# A minibinder against a Caulobacter glycoside hydrolase family 95-like protein

The target was a glycoside hydrolase family 95-like protein from an unclassified Caulobacter, possibly a single domain of it.

Target sequence: MTEMILQSRNDQIYLLPALPSAWPSGHVTGLRARGAVGVDVSWTRGKLESAVLTAAADGRHHVRYGASAIDLDVKKGQRVRLTARDGVLRRA

The site comprised the target's N-terminal residues, a loop from Pro20 to Pro24, a strand from Ser25 to Arg32, and Trp43 on another strand. The binder had 89 residues.

Starting design: NPYLSLGIKMYPGASVVLNMPLEDLDLEKILKELIAIIKAFYDYAKEEGQDFKVDIEVKDAKDPKKYEKKLKKLKKKAEKAVKELKKEQ

Predicted starting complex, target first:
């Protein structure tokens, strides 16, 4: 039931899949996704500002935001920052 | 600019803040979504074995009394929602 901000299934991570429209800005720290990944997310005006994935184990993750997707291969201890511009995920 | 801040703590590991501008509040929509947000993160905290705490504040207001009645109502609804969720266990 984290489906508003973060949804994690298998090796898929969905950012902001159902963000509440009356609450268009915010942030979360310390959510956990499958595959030993901590996820921090921030958003403004209903749109992703940044996400930080912190890997506690080696793994492969498919990160999605709207129609955009990015594939990450991470090592234990790695921290990956993602941003979005015009709805397109990019590694920062 | 003043905004309403909904804070949720899910000890030991997670924190959530959701913000909305206070100008032109649609109180009915805000309350409906507030209850849904609280339920969603309460369920997450329960599944993760985490403590759950909710807080609502007005931030950056030069005249916070302007929003005091609406804030009191939102706080009451949030408290009631948490209380009801705990009873259903």
């Amino acid at each position: 039931m984290t489906e508003m901000i973060l949804q994690s299934r298998n090796d898929q991570i969905y950012l902001l899949p159902a963000l509440p429209s009356a609450w268009p800005s915010g942030h979360v720290t310390g959510l956990r996704a499958r595959g030993a990944v901590g996820v921090d997310v921030s958003w403004t005006r209903g749109k992703l500002e940044s996400a930080v994935l912190t890997a506690a184990a080696d793994g492969r993750h498919h990160v999605r935001y709207g129609a955009s997707a990015i594939d990450l291969d991470v090592k234990k201890g790695q921290r990956v920052r993602l941003t979005a511009r015009d709805g397109v995920l990019r590694r920062a | 600019n003043p905004y309403l801040s909904l804070g949720i703590k899910m000890y030991p590991g997670a924190s959530v803040v959701l913000n909305m501008p206070l100008e032109d509040l649609d109180l009915e929509k805000i309350l409906k979504e507030l209850i849904a947000i609280i339920k969603a993160f309460y369920d997450y905290a329960k599944e993760e074995g985490q403590d759950f705490k909710v807080d609502i504040e007005v931030k950056d207001a030069k005249d916070p009394k302007k929003y005091e009645k609406k804030l009191k109502k939102l706080k009451k609804k949030a408290e009631k929602a948490v209380k009801e969720l705990k009873k259903e266990q």

All structures, and all verdicts on whether binding rose, fell or held, were computed rather than measured. Each variant was made from, and compared with, the best design so far, called the working design. Below, residues not marked as the target's belong to the binder.

## The paired strand and the first helix

The binder's second strand paired with the target strand, while its first helix lay against the target's loop and N-terminus.

N19H/M20L/D43G replaced Asn19, backbone-paired with target Ser25; Met20, against target Trp23; and Asp43, against target Met1. Predicted binding was weaker. His19 kept the pairing and Leu20 added target Ala22, but Gly43 lost contact, as did Leu4 and Lys29. Glycine may also have destabilized the helix.

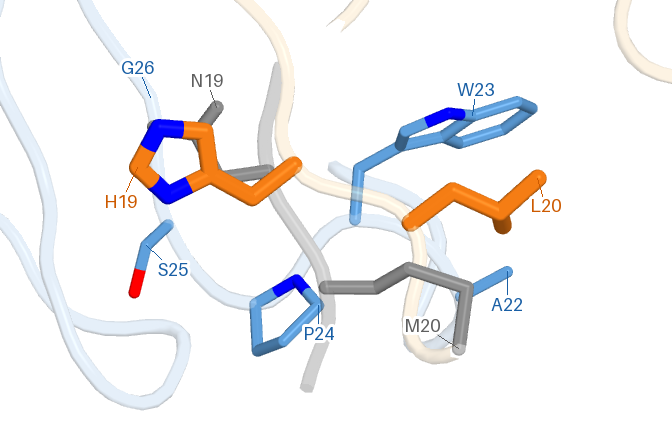
N19H and M20L near target Ala22, Trp23 and Ser25, with old side chains gray, new ones orange and target residues blue. Dashes in these pictures mark polar contacts in a single prediction; the description keeps to bonds found in a majority of the models.

L18R/E33D altered Leu18, which rested on target Trp23 and Trp43, and Glu33, which packed against the target loop and hydrogen-bonded to its Ser21 and Ala22. The variant ranked far lower, with no reliable binding arrangement. A charge between tryptophans was probably costly, and the shorter aspartate may have fallen short of the loop.

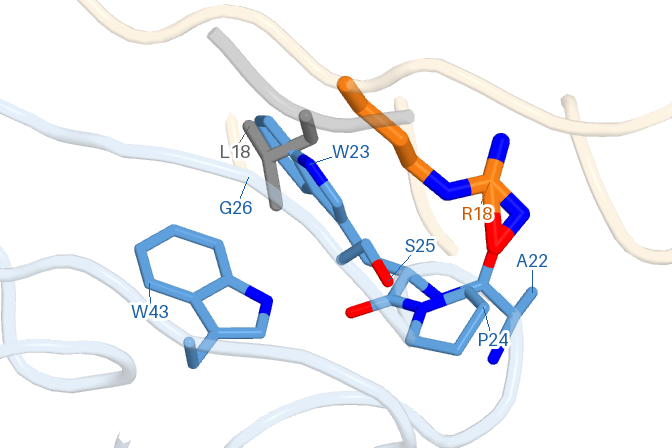
L18R near target Trp23 and Trp43.

In N19V/I37W, the strand-pairing Asn19 changed alongside Ile37, which touched target Met4, Pro20 and Trp23. Computed binding went down sharply. The pairing survived and Trp37 additionally reached target Ile5, so lost contacts were no explanation; the large ring may have crowded the interface.

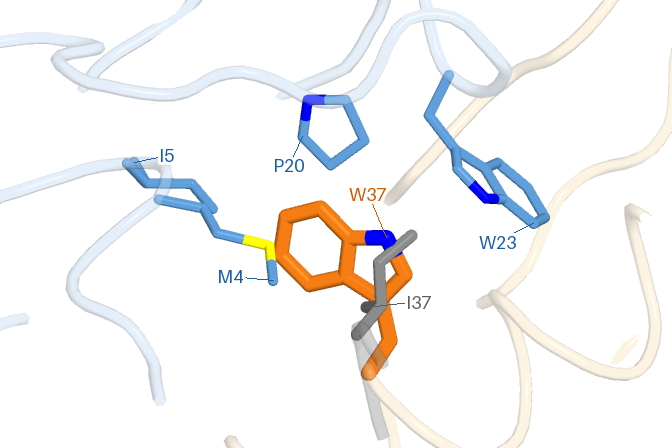
I37W among target Met4, Ile5, Pro20 and Trp23.

V17L/F41M exchanged Val17, paired with and packed against target His27, and Phe41, which contacted target Ile5. Predicted affinity was much lower, and the complex could not be modelled confidently. Losing a strand-favoring valine or an aromatic ring could each have contributed.

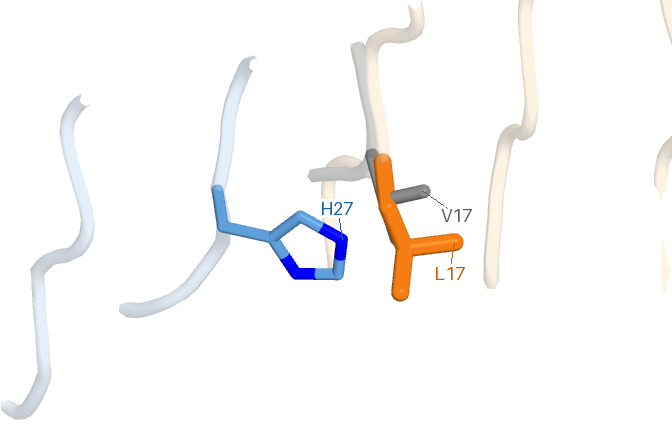
V17L beside target His27.

E33L/A40V/F41M combined substitutions at loop-binding Glu33, at Ala40, which grazed target Met1 and Met4, and at Phe41, on target Ile5. The set was predicted to be damaging. Leu33 touched only target Ala22, Val40 remained marginal and Met41 shifted to target Met1. Leucine's inability to replace the glutamate's hydrogen bonds was a likely cause.

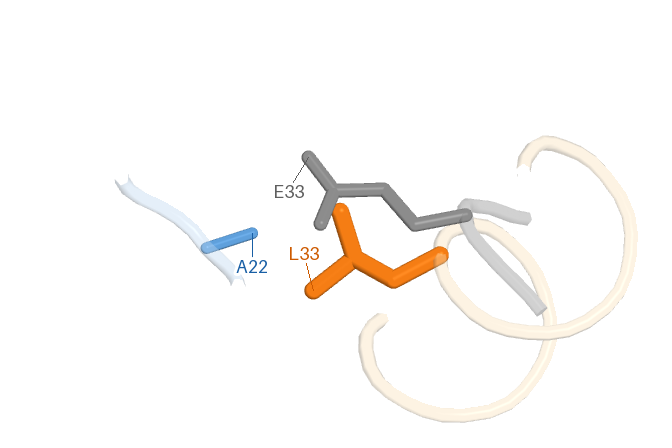
E33L beside target Ala22, with the old binder laid onto the new pose.

I37Y/D43A/Y44W changed Ile37, Asp43 and Tyr44, the last of which packed against target Thr2 and Leu31 and hydrogen-bonded to the backbone of target Arg32. The variant ranked lower. Tyr37 kept the isoleucine's partners, Ala43 had none, and Trp44 touched target Met1 and Leu31 without the hydrogen bond. That loss, or bulk at position 37, may have been responsible.

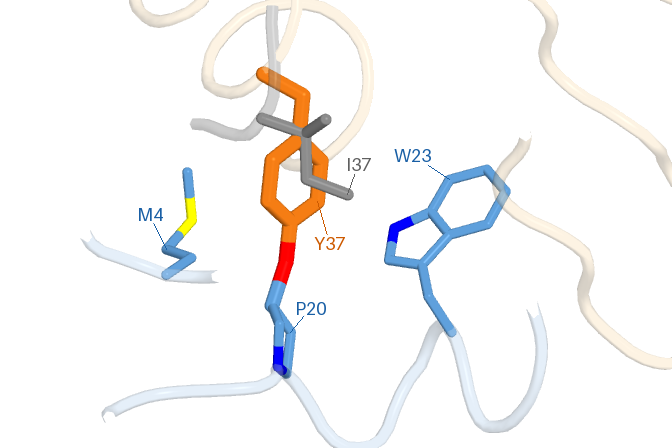
I37Y against target Met4, Pro20 and Trp23.

L4F/S15Q/D43P replaced Leu4, on target Trp23; Ser15, backbone-paired with target Thr29; and Asp43, on target Met1. Predicted binding was far weaker. Phe4 and Gln15 preserved those interactions, whereas Pro43 lost contact and plausibly distorted the helix.

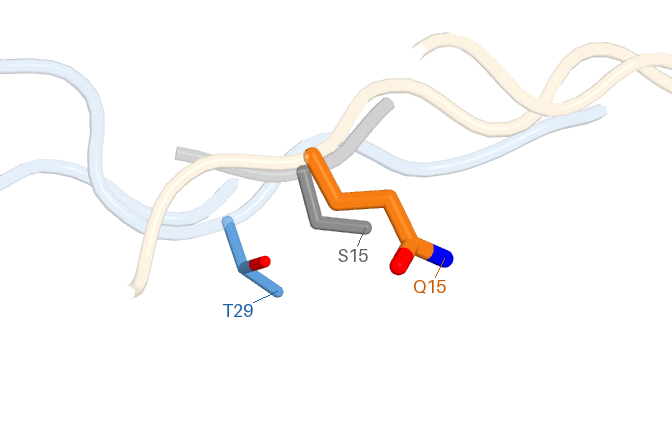
S15Q opposite target Thr29.

L18F/D43K revisited Leu18, against both target tryptophans, and Asp43, beside target Met1. Computed binding went up, and this became the working design. Phe18 retained the tryptophans and added target Ile5 and Pro20, suggesting that its ring filled the hydrophobic pocket more completely. Lys43 had no steady partner, although its contribution was not isolated. New hydrogen bonds joined Ser15 to target Thr29 and Glu47 to the backbone of target Met1, while Phe41 left target Ile5.

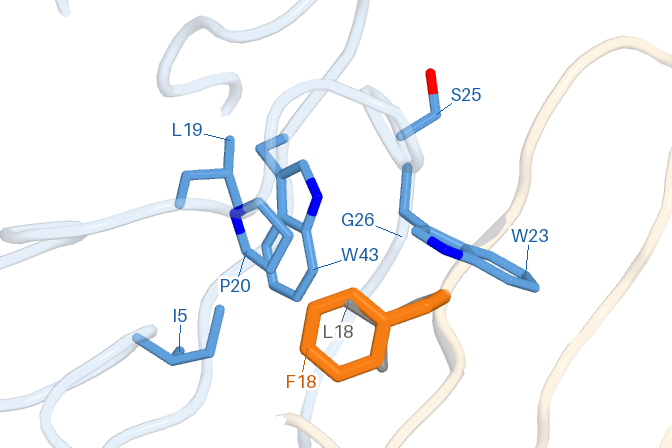
L18F among target Ile5, Pro20, Trp23 and Trp43.

## Around target Trp23 and the N-terminus

L6F/F41R altered Leu6, which touched target Trp23, and Phe41, by then against target Thr2. The pair was predicted to be severely damaging, and no dependable complex emerged. Crowding beside the tryptophan or a charge in a largely nonpolar region could have explained this.

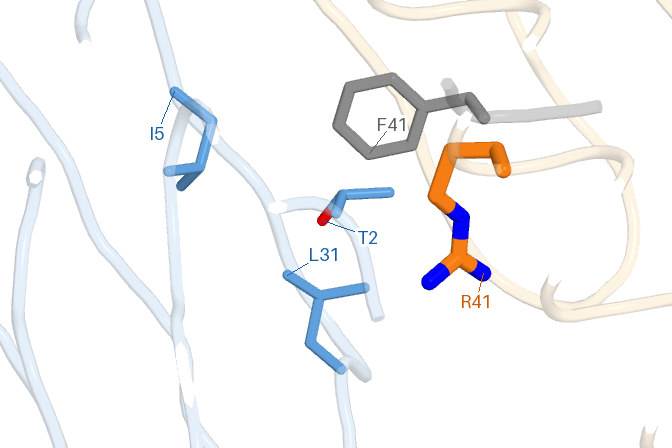
F41R near target Thr2, Ile5 and Leu31, with the variant laid onto the earlier design's pose.

A36E/E79D involved Ala36, which only brushed target Met4, and Glu79, which had no steady target contact. Predicted affinity was essentially unchanged, and the working design stayed. Although Glu33 gained a hydrogen bond to target Ser21, both new residues remained peripheral, probably explaining the tolerance.

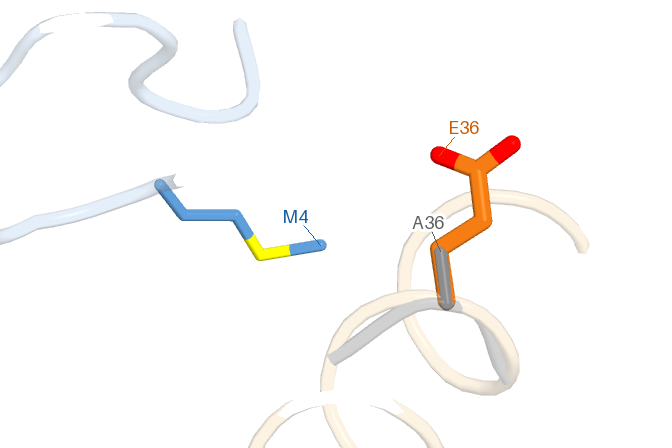
A36E near target Met4.

I30A/I56L changed Ile30, packed against target Trp23, and Ile56, a third-strand residue without a steady target partner. Predicted binding was stronger, and both substitutions were carried forward. The backbone of Ala30 hydrogen-bonded to target Trp23, which Leu56 now touched lightly, though Ser15 lost its added bond to target Thr29. The smaller alanine may have let the tryptophan settle closer to the helix.

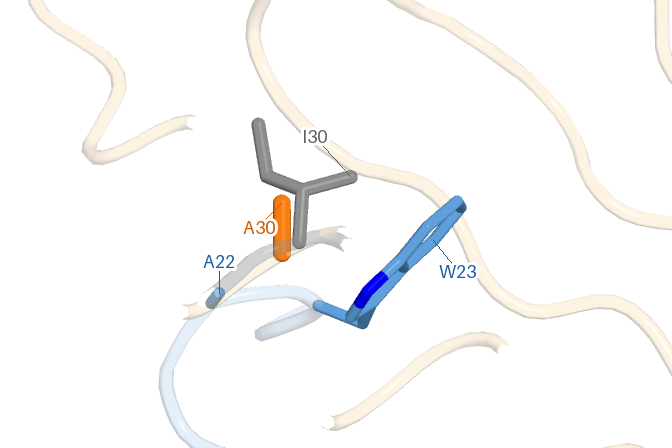
I30A beside target Ala22 and Trp23.

G7N/V16G/M20A replaced Gly7, which lacked steady target contact; Val16, on target Val28; and Met20, on target Trp23. The variant ranked higher and became the working design. Asn7 stayed out of contact, Gly16 only grazed the target strand, and Ala20 still touched the tryptophan, now joined by Ala30. Phe18 traded target Pro20 for Val28, and Ser15 regained its bond. Smaller side chains possibly allowed a closer fit around Phe18, but no substitution could be credited alone.

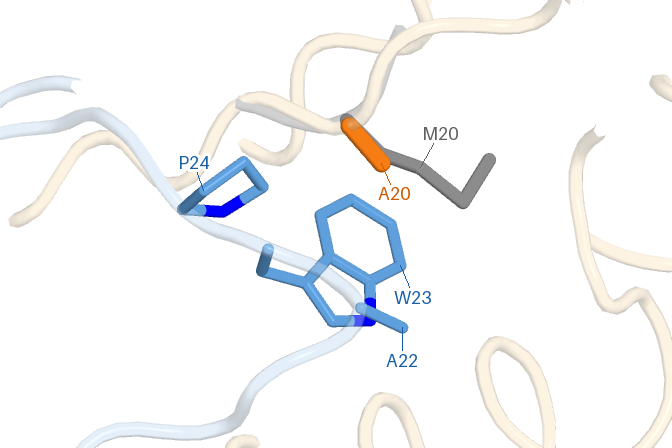
M20A beside target Ala22, Trp23 and Pro24.

## The rim and the tryptophan pocket

D24G/A36E/E48Q altered Asp24, in a loop with no steady target contact; the marginal Ala36; and Glu48, salt-bridged to target Arg32. Computed binding held roughly level, and the variant was not adopted. Gly24 and Glu36 added nothing and Gln48 lost the bridge, suggesting that this charge pair contributed little.

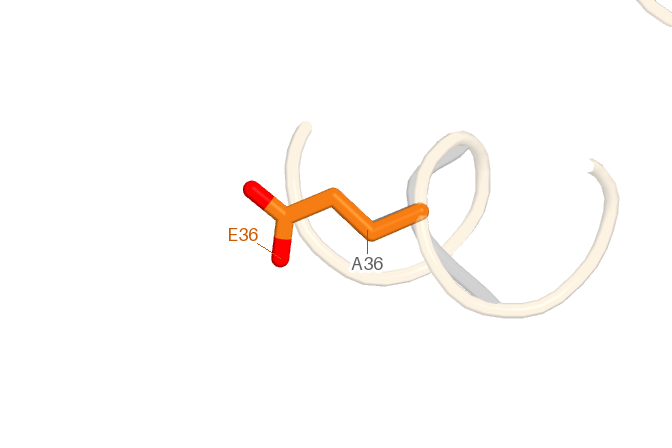
A36E, with no target residue close enough to be drawn.

S15N/P21I/A30K changed Ser15, hydrogen-bonded to target Thr29; Pro21, against target Pro24; and Ala30, against target Trp23. Predicted affinity was far lower. Asn15 and Lys30 kept only their backbone bonds, Ile21 lost contact, and both Glu48 and Leu56 disengaged. A long, charged lysine probably suited the tight space beside the tryptophan poorly, although the other losses may have mattered too.

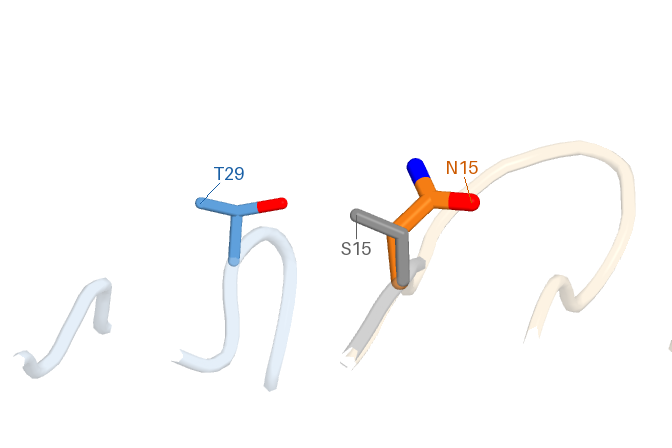
S15N opposite target Thr29.

L34M/K39R exchanged Leu34, on target Trp23, and Lys39, which had no steady target partner. The pair was predicted to be tolerated, without displacing the working design. Met34 kept the contact, Arg39 made none, and Leu56 left the tryptophan. Methionine apparently supplied comparable hydrophobic packing.

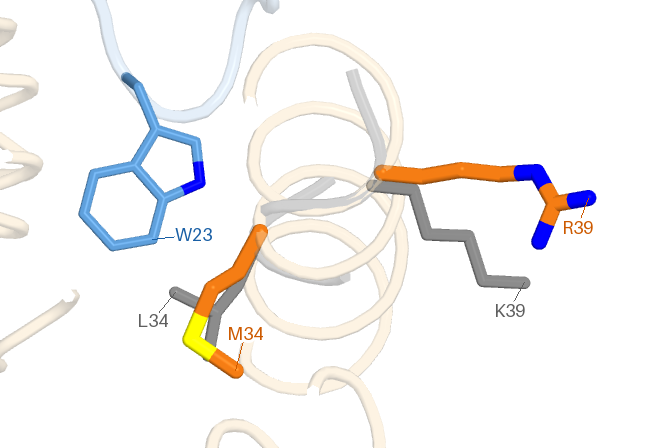
L34M and K39R, shown with target Trp23.

Y11N/L34M paired the same substitution beside target Trp23 with one at Tyr11, which lacked steady target contact. The variant ranked about equally and was set aside. Met34 again met the tryptophan and Asn11 stayed unengaged. Leu56 lost contact and Tyr44 released target Leu31 and Arg32, implying that these interactions were not essential here.

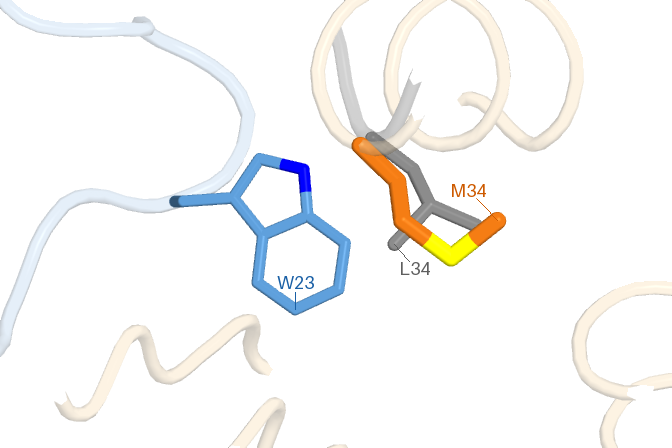
L34M against target Trp23.

L34M/A36E combined changes at Leu34, on target Trp23, and Ala36, at the edge of target Met4. Predicted binding was again similar, so the working design remained. Met34 held the tryptophan, Glu36 packed against target Met4, and the Glu48 salt bridge disappeared, consistent with small effects at the rim.

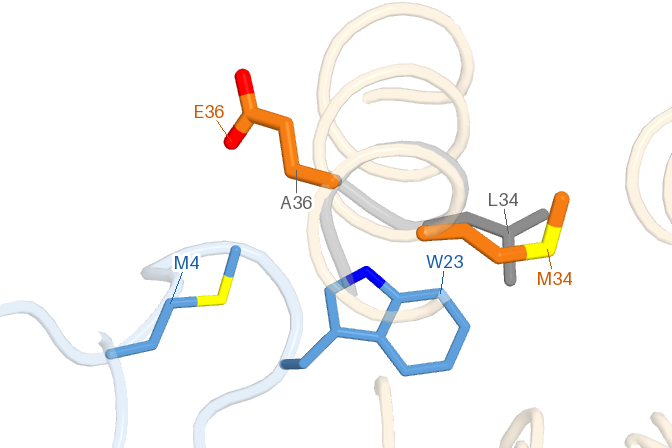
L34M and A36E beside target Trp23 and Met4.

F18G/L34M/L56I replaced Phe18, which contacted target Ile5, Trp23, Val28 and Trp43, along with Leu34 and Leu56, both on target Trp23. Computed binding went down. Gly18 scarcely reached the target, and Ile56 and Glu33 lost the tryptophan, while Met34 kept it. Because L34M and loss of the Leu56 contact had been tolerated before, the emptied pocket at position 18 was the likeliest cause.

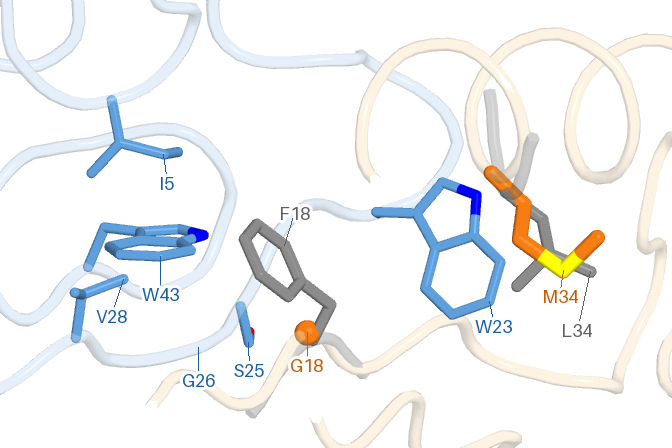
F18G and L34M near target Ile5, Trp23, Val28 and Trp43.

## What the target favored

The best design carried G7N/V16G/L18F/M20A/I30A/D43K/I56L. It ranked far higher than the start, and its interface was predicted with confidence.

Final design: NPYLSLNIKMYPGASGVFNAPLEDLDLEKALKELIAIIKAFYKYAKEEGQDFKVDLEVKDAKDPKKYEKKLKKLKKKAEKAVKELKKEQ

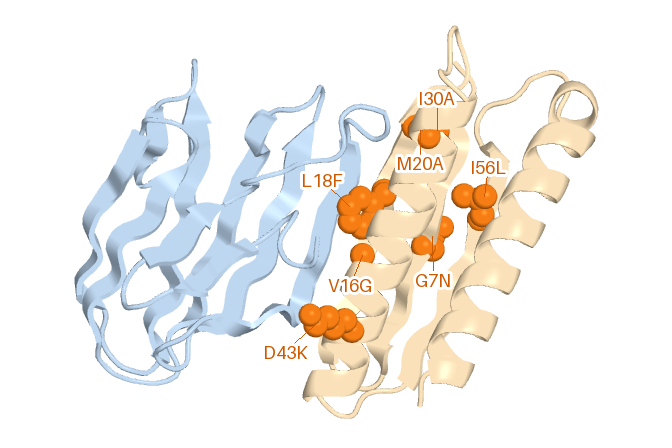
The final complex, with the target pale blue, the binder pale orange and side chains differing from the start as orange spheres.

The predictions favored a strand whose backbone at binder positions 15, 17 and 19 paired with target Thr29, His27 and Ser25, with Ser15 adding a further hydrogen bond. Position 18 was best served by phenylalanine, against target Ile5, Trp23, Val28 and Trp43. Target Trp23 was the hub, preferably surrounded by alanines at 20 and 30, leucines at 4 and 6, leucine or methionine at 34, and isoleucine at 37. Glu33 supplied hydrogen bonds to the target loop, and Pro21 and Phe41 added nonpolar packing. Position 36 and the Glu48 salt bridge appeared to matter little.

Although substitutions were tested only in combination, the predictions argued against charge at 18, 30 or 41, glycine at 18, large aromatics at 37, shortening or removing the carboxylate side chain at 33, and proline within the helix.